Side-chain swaps in a minibinder against a plant UDP-glycosyltransferase domain

The target is a UDP-glycosyltransferase domain-containing protein from rosids.

Target sequence: MNRPHVLVLPIPAQGHVIPILEFSQCLAKHGFRVTFVNTDYDHKRIVESLEGKNDLGEQIRLVSIPDGMEPWEDRNDFGKLFEKVLQVMPGKLEELIEDINSREDEKLDCFIADGYMAWSMEVAKKMNVRGALFWPSSAASVALLFHIPKLIDDGIIDSNGTPMSKQMFRIAPNMPEMNSGDCFWTNIGDLNTQKIIFDLLDRNMRAMIALNFQLCHSTYELEPEAFTVVPELLPIGPLLASNRLGNSAGYFWRKDSKLFEVARPTATKTQNCRLCCFWQPCNS

Starting binder sequence: MIEVFKKLLEFIDESLKKGKKINTFTIYYYLQFYFAFGGDDDDEGIEMYEKVLKKLIKFIKIFR

In silico complex, binder last:
């Protein structure tokens, strides 16, 4: 067993894959084999943007599956997109995993999906592949998702995610105040789109509860309170194109980057480093 | 998305000049949201994101 093999599923939205693609390139740099799964629609864009460049020839394999939408349909209609994704992609993902695992030298060691694609964790479980979620935004956004039941119980939002009134709240006593209007699902489209997205987020939360370990494209230094509130999140970011391109990425990670401090061989890494456990093959 | 990042940069720069404390939590929350979901990325947008991030880190070091 030479290199661990990771399947990576981004959110299927145009121009929204940069954090998880940067993460995939980081994995490849650390000796992982990566298969990156786009929709057929997004695959064409990524291949064209990377046109004959070095980064993808040997370290990251690009594959694609359909998203369930017609070529002319608007992928920025996130409500429709996620409805179609749920109809089509689970079966296609299962087929892809089965195909990869049928080859003795390519069996998956783990599956990493965008957190908003948490439905895919049920597919990973069915296929006996260890799964984890990757959150491309702040840890505060994830903490807010876990807080939804209490937001409803406290009368801050209704069952459709709509604020009951303009008011301030805290996710936890040590967290900064948030406005009820800052709930990100209210900022994604019209009320119908919000309803669809909110129902999806609530359903995905139940899948998330089964996970002991999740990755977040954020840094402890900028939002330490949020990582305290959601201890299962591991800060691994921000992972920037500047790091890949050899520019001033080391500036962010040199002195004050908590990613290197979390990953160093200390009590956290040796005793409770979920990233280290994640990269090893399953014992069974 | 770029227009949001430009406004954030201006706001942070003005606050640093005046020595004013700012709500770094809210700025970072929206920075990460717009970077993750704010539409097509291009080199200018990525560079602007990195500029805002650097300014936030600098602000935190000054006003902790």
């Amino acid at each position: 067993m030479n290199r661990p093999h990771v399947l990576v599923l981004p959110i299927p939205a145009q121009g929204h894959v940069i954090p998880i693609l940067e993460f995939s390139q980081c994995l490849a740099k650390h000796g992982f084999r990566v298969t990156f799964v786009n929709t057929d629609y997004d695959h064409k864009r990524i291949v064209e943007s990377l046109e004959g460049k070095n980064d993808l020839g040997e370290q990251i394999r690009l594959v694609s599956i359909p998203d369930g939408m017609e070529p002319w349909e608007d992928r920025n209609d996130f409500g429709k997109l996620f409805e179609k994704v749920l109809q089509v992609m689970p079966g296609k993902l299962e087929e892809l995993i089965e195909d990869i695992n049928s080859r003795e030298d390519e069996k998956l060691d783990c599956f990493i999906a965008d957190g908003y694609m948490a439905w895919s964790m049920e597919v990973a479980k069915k296929m006996n592949v260890r799964g984890a979620l990757f959150w491309p935004s702040s840890a505060a956004s994830v903490a807010l998702l876990f807080h939804i039941p209490k937001l409803i119980d406290d009368g801050i939002i209704d069952s459709n995610g709509t604020p009951m009134s303009k008011q301030m709240f805290r996710i936890a006593p040590n967290m900064p105040e948030m406005n009820s209007g800052d709930c990100f699902w209210t900022n994604i489209g019209d009320l119908n789109t919000q309803k669809i997205i909110f129902d999806l987020l609530d359903r995905n939360m139940r899948a998330m509860i089964a996970l002991n370990f999740q990755l977040c494209h954020s840094t402890y230094e900028l939002e330490p309170e949020a990582f305290t509130v959601v201890p299962e999140l591991l800060p691994i970011g921000p992972l920037l194109a500047s790091n890949r391109l050899g520019n001033s990425a080391g500036y962010f990670w040199r002195k004050d980057s908590k990613l290197f401090e979390v990953a160093r061989p200390t009590a956290t890494k040796t005793q409770n480093c979920r990233l280290c456990c994640f990269w090893q093959p399953c014992n069974s | 998305m770029i227009e949001v990042f430009k406004k954030l940069l201006e706001f942070i720069d003005e606050s640093l000049k005046k020595g004013k404390k700012i709500n770094t939590f809210t700025i970072y929350y929206y920075l990460q949201f717009y970077f993750a979901f704010g539409g097509d990325d291009d080199d200018e947008g990525i560079e602007m994101y990195e500029k805002v991030l650097k300014k936030l880190i600098k602000f935190i070091k000054i006003f902790r």

All structures and binding outcomes here are computed predictions, and none has been measured.

1. The first candidate combines F33M and G39Y. Next to the parent sequence (the best design so far, here the starting binder), it is predicted to bind the target better. In the binder's second helix, F33 rests on target F184, while the more flexible M33 reaches D182 and N187 as well. Loop residue G39 only grazes target Q14, G15 and H16, and Y39 finds no lasting partner. The binder also shifts, giving up hydrogen bonds to target S218 and H217 while its T24 and F25 form new ones to the backbone of target L222. The gain may come from this new seating, but neither swap can be credited alone. Both are carried forward.

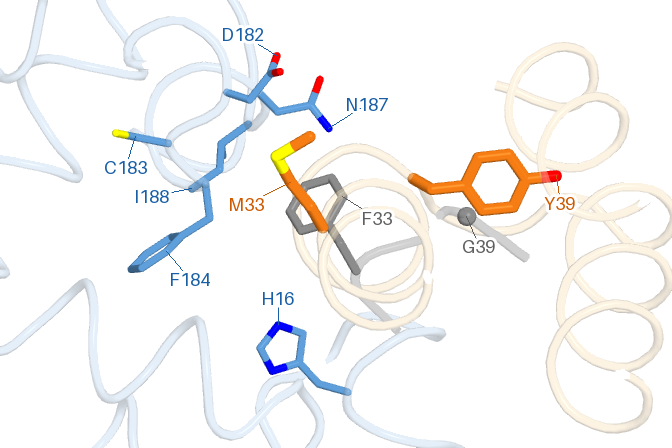
F33M and G39Y with target H16, D182, F184 and N187, showing old side chains in gray, new ones in orange and target residues in blue. Throughout, dashed lines are the polar contacts of just the one model drawn; the text goes by what most predictions agree on, which may be fewer bonds.

2. Within the binder, the swaps Y34Q and D40E together decrease its predicted affinity for the target. Y34, in the second helix, brushes target N187, and D40, in the loop, brushes target N76. Neither replacement keeps a steady contact. The binder moves again, recovering hydrogen bonds to target S218 and H217 but losing the hold of T24 and F25 on target L222. That trade may explain the decline better than the faint local contacts do. The parent sequence stays.

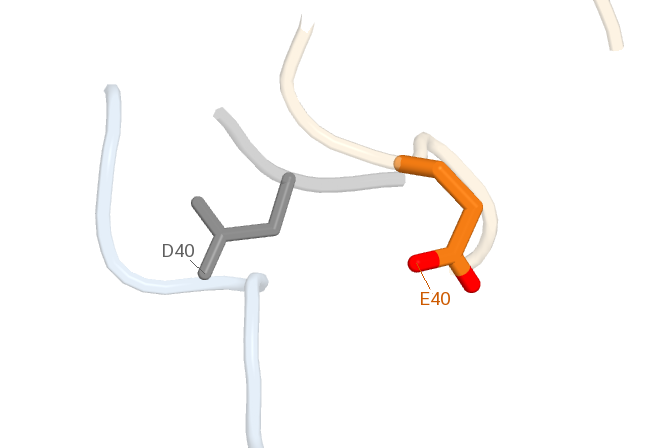
D40E, with the old binder laid onto the new pose and no target residue near enough to be drawn.

3. Judged against the parent sequence, F25E confers greatly diminished binding in the prediction. The F25 ring, in the second helix, lies against target A140, M175, P176, M178 and E223. The candidate yields no reliable pose, so its contacts cannot be read. Glutamate is probably a poor substitute because it brings a negative charge to a largely nonpolar patch that already borders an acid. F25 is retained.

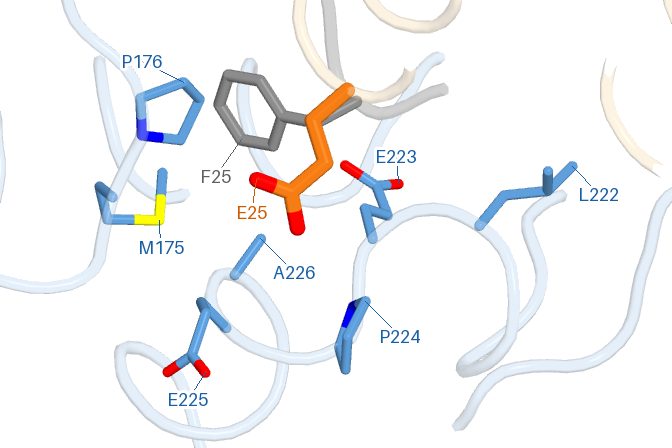
F25E with target M175, P176, L222, E223 and E225.

4. Against the target, the E50F candidate is predicted to perform on par with the parent sequence. In the third helix, E50 touches target L245, whereas F50 settles against I18, L240 and A241. These nonpolar neighbors suit a ring, but binder Q32 trades its hydrogen bond to target H217 for one to the P136 backbone, and binder M33 and I57 lose some packing. The gains and losses may simply cancel, and the swap is not kept.

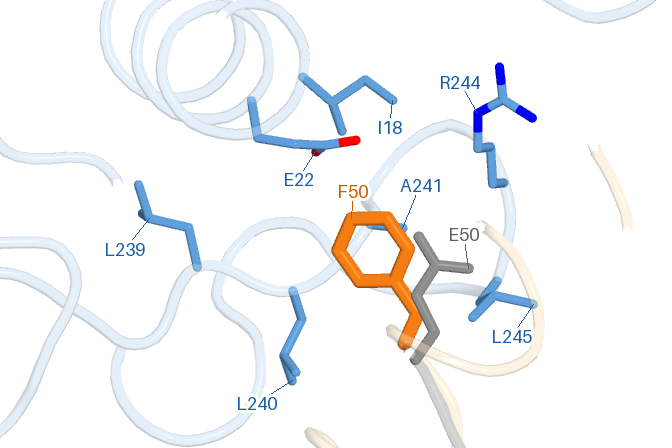
E50F with target I18, L240, A241 and L245.

5. The Y30H candidate is expected to bind less well than the parent sequence. Y30, in the second helix, both hydrogen-bonds to target D182 and packs against it. The smaller histidine keeps the bond without the packing, and the binder slides into a pose where T24 and F25 release target L222. A hydrogen bond alone therefore seems insufficient to replace this tyrosine, which stays.

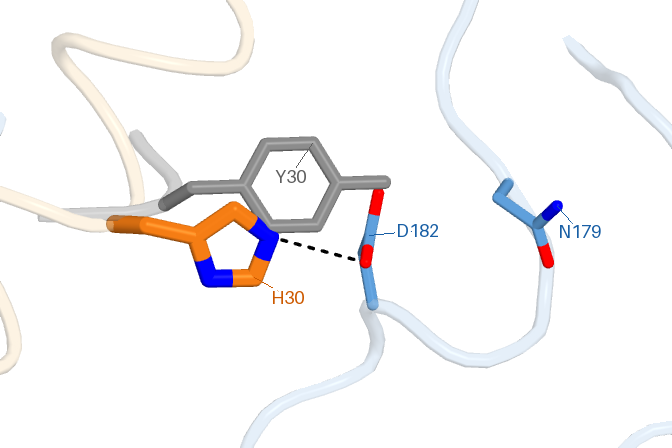
Y30H with target N179 and D182.

6. The L56R swap sharply decreases the binder's computed affinity for the target. L56 sits in the third helix and leans on target L222, the residue that T24 and F25 also engage. With arginine there, the model cannot place the binder with confidence. A likely reason is that a long, charged side chain disrupts a snug meeting of leucines. The parent sequence is unchanged.

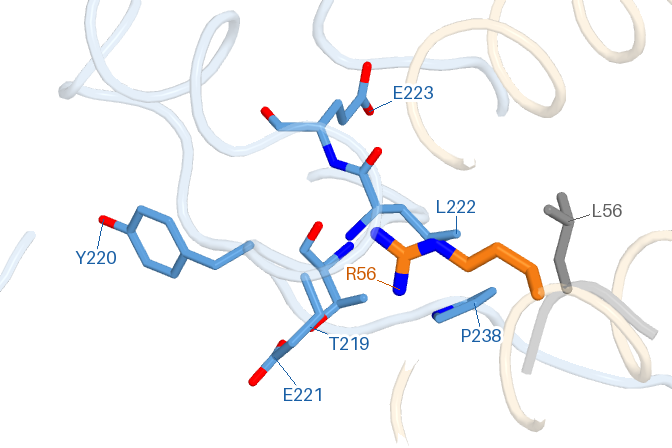
L56R, with the variant laid onto the earlier design's pose, near target E221, L222, E223 and P238.

7. Compared with the parent sequence, F25V with Y34Q confers diminished predicted binding. Valine is nonpolar but short: it still touches target P176 and E223, yet misses A140, M175 and M178, and the backbone hydrogen bond to L222 disappears. Q34 again loses the light touch on target N187. The result suggests that position 25 needs size as well as nonpolar character, although Y34Q, also present in candidate 2, may share the blame. Neither swap is kept.

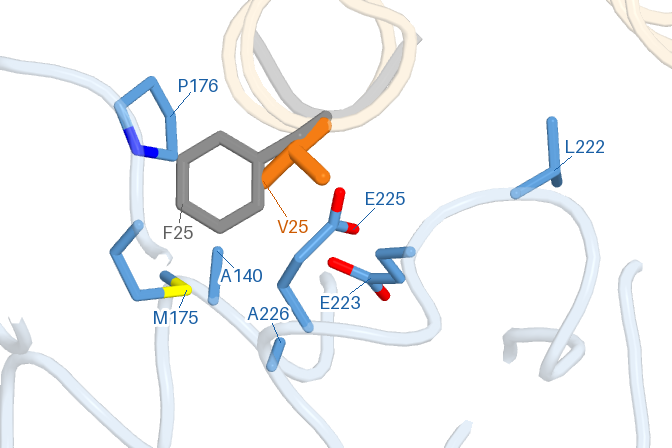
F25V with target A140, M175, P176, L222 and E223.

8. In the model, the Y30R candidate performs worse against the target than the parent sequence. Arginine forms a salt bridge with target D182 in place of the tyrosine's hydrogen bond and packing. The charges match, but as with histidine, the binder shifts and its T24 and F25 let go of target L222. Both results suggest that the tyrosine ring helps seat the helix in a way that a polar link to D182 does not. Y30 remains.

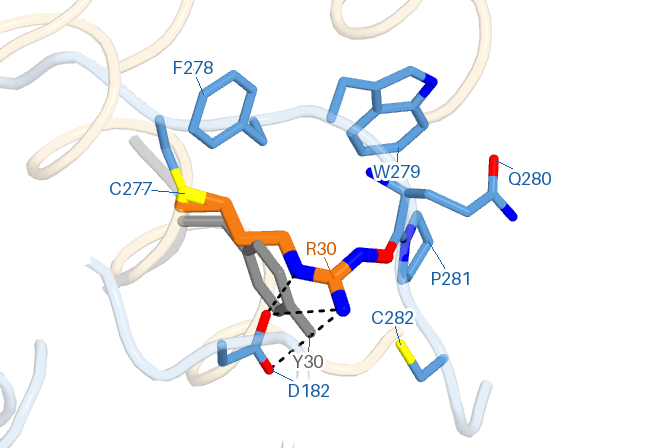
Y30R with target D182 and the stretch from C277 to C282.

9. Next to the parent sequence, the D40Y candidate is predicted to bind about equally well. D40 only skims target N76 from the binder's loop. Y40 makes a hydrogen bond to target Q14, but through its backbone, so the ring itself adds no clear contact. Elsewhere, binder I57 loses touch with target F252. The position appears to tolerate a large side chain without rewarding it, and D40 stays.

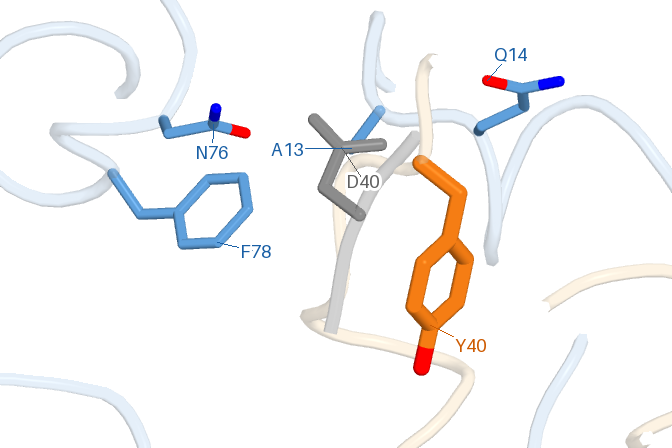
D40Y with target A13, Q14, N76 and F78.

10. The D41F swap increases the binder's predicted affinity for the target. In the loop, D41 packs against target Q14 and forms a salt bridge with target R45. F41 gives up that bridge and hydrogen-bonds to Q14 through its backbone. Nearby, binder D40 now packs against Q14 and the backbone of binder F37 bonds to target N187, although M33 leaves target F184. The new ring has no evident packing partner, so the benefit may be indirect, coming from a better-placed loop. This candidate becomes the parent sequence.

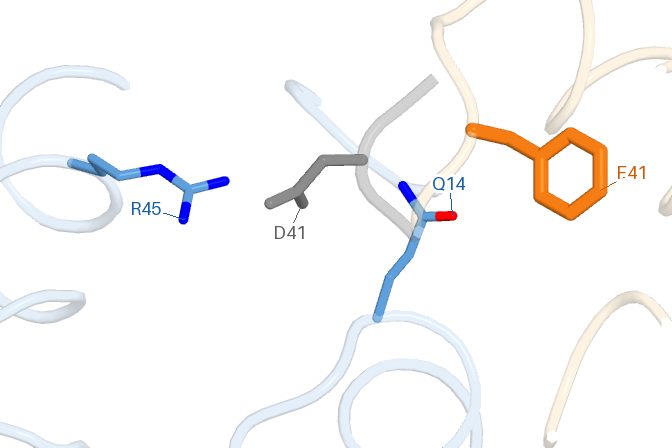
D41F with target Q14 and R45.

11. Judged against the new parent sequence, Q32V with I57L confers much weaker modelled binding. Q32, in the second helix, lies against target S137 and S138 and hydrogen-bonds to H217. Valine keeps the packing but has no polar group for that bond. In the third helix, I57 touches target P238 and L240, while L57 touches L222, P238 and F252. Binder M33 and Y34 also lose contacts with target N187. Since L57 retains nonpolar partners, the missing glutamine is the likelier cause, though this pair cannot separate the two. Both swaps are dropped.

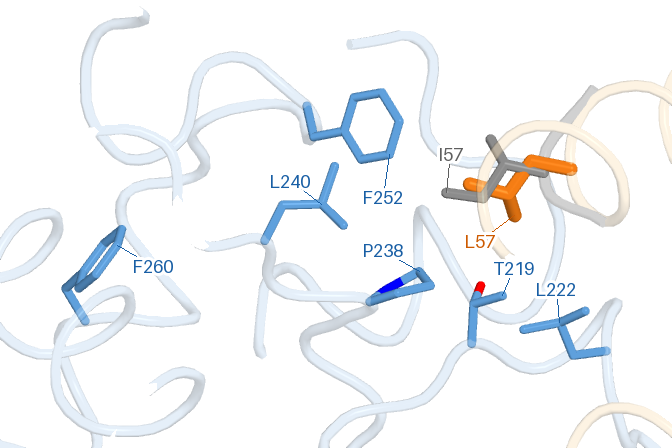
I57L with target L222, P238, L240 and F252.

12. The candidate carrying F25E and I46L is predicted to perform far worse than the parent sequence. The packing of F25 gives way to glancing contacts between E25 and target N174, P176 and L222. In the third helix, I46 rests on target Q14 and I18, while L46 rests on I18 and R244. The binder shifts, and its T24 comes away from target L222. F25E alone caused a large drop in candidate 3, so it could account for this one, leaving the effect of I46L unknown. The parent sequence stands.

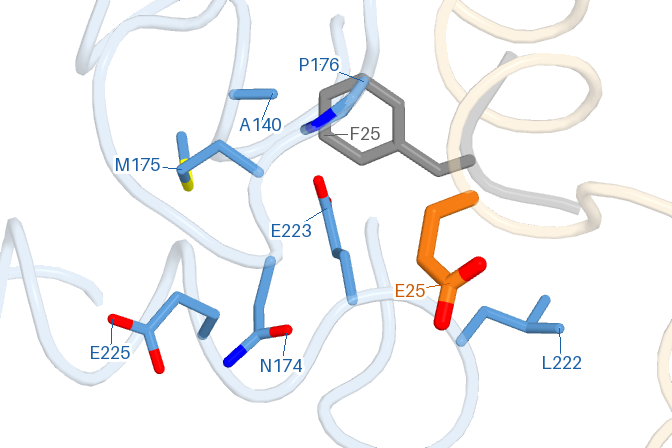
F25E with target A140, N174, M175, P176 and L222.

13. With F25E and A36T, the candidate is expected to bind worse than the parent sequence. This time E25 keeps the backbone bond to target L222 and hydrogen-bonds to the backbone of E225 and A226, but it leaves A140 and M175 and sits close to the like-charged E223. At the end of the second helix, T36 preserves the backbone bond of A36 to target H16 and adds packing there. These contacts may explain why the decline is milder than in the other F25E candidates, but they do not show that A36T helps by itself. Neither swap is adopted.

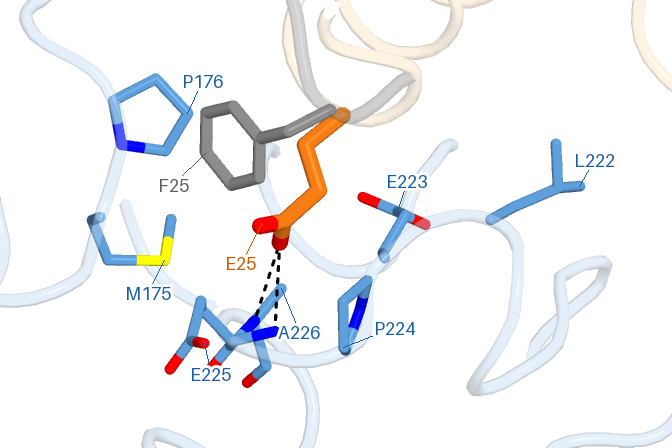
F25E with target P176, L222, E223, E225 and A226.

14. On its own, Q32I greatly decreases the binder's computed affinity for the target. Isoleucine still touches target S137 but loses S138 and the hydrogen bond to H217, and neighboring binder residue M33 pulls away from target D182 and N187. Together with Q32V, this suggests that a branched, nonpolar side chain fits poorly among the serines and histidine. The H217 bond is probably not the whole story, because candidate 4 loses it at no clear cost while keeping the glutamine. Q32 stays.

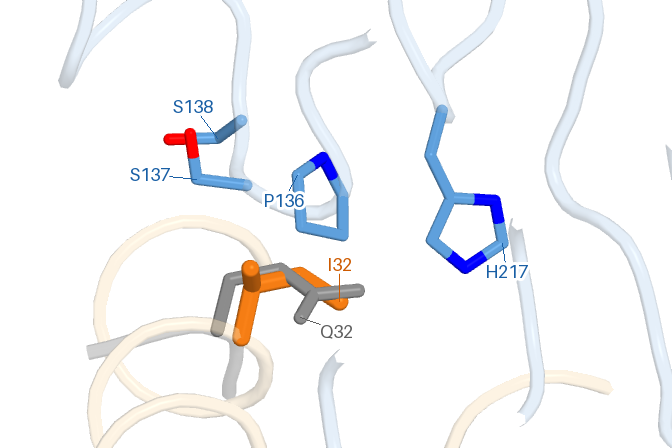
Q32I with target P136, S137, S138 and H217.

The best design overall is candidate 10, which carries F33M, G39Y and D41F. It has a confidently modelled interface and is predicted to bind far better than the starting binder.

Final binder sequence: MIEVFKKLLEFIDESLKKGKKINTFTIYYYLQMYFAFGYDFDDEGIEMYEKVLKKLIKFIKIFR

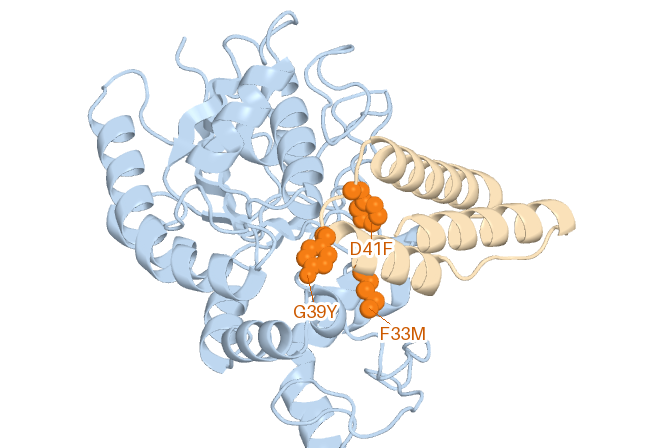
The whole final complex, with the target in pale blue, the binder in pale orange and side chains that differ from the start as orange spheres.

For this target, the predictions favor an interface built on the binder's second helix. They favor a large nonpolar ring at position 25 against target A140, M175 and P176, tyrosine at 30 against target D182, and polar glutamine at 32 beside target S137, S138 and H217. They also favor a pose in which binder T24 and F25 hold the backbone of target L222, with nonpolar L56 packed against that same residue.

Toward the loop, the preferred combination is M33, Y39 and F41. In the final model, M33 lies against target D182 and N187, Y39 has come to rest on N76 and F78, and the F41 backbone bonds to Q14. Binder positions 40 and 50 accept aromatic rings without a clear gain. The predictions argue against an acid at 25, arginine at 56, branched nonpolar residues at 32, and histidine or arginine at 30, even when the swap offers a new salt bridge.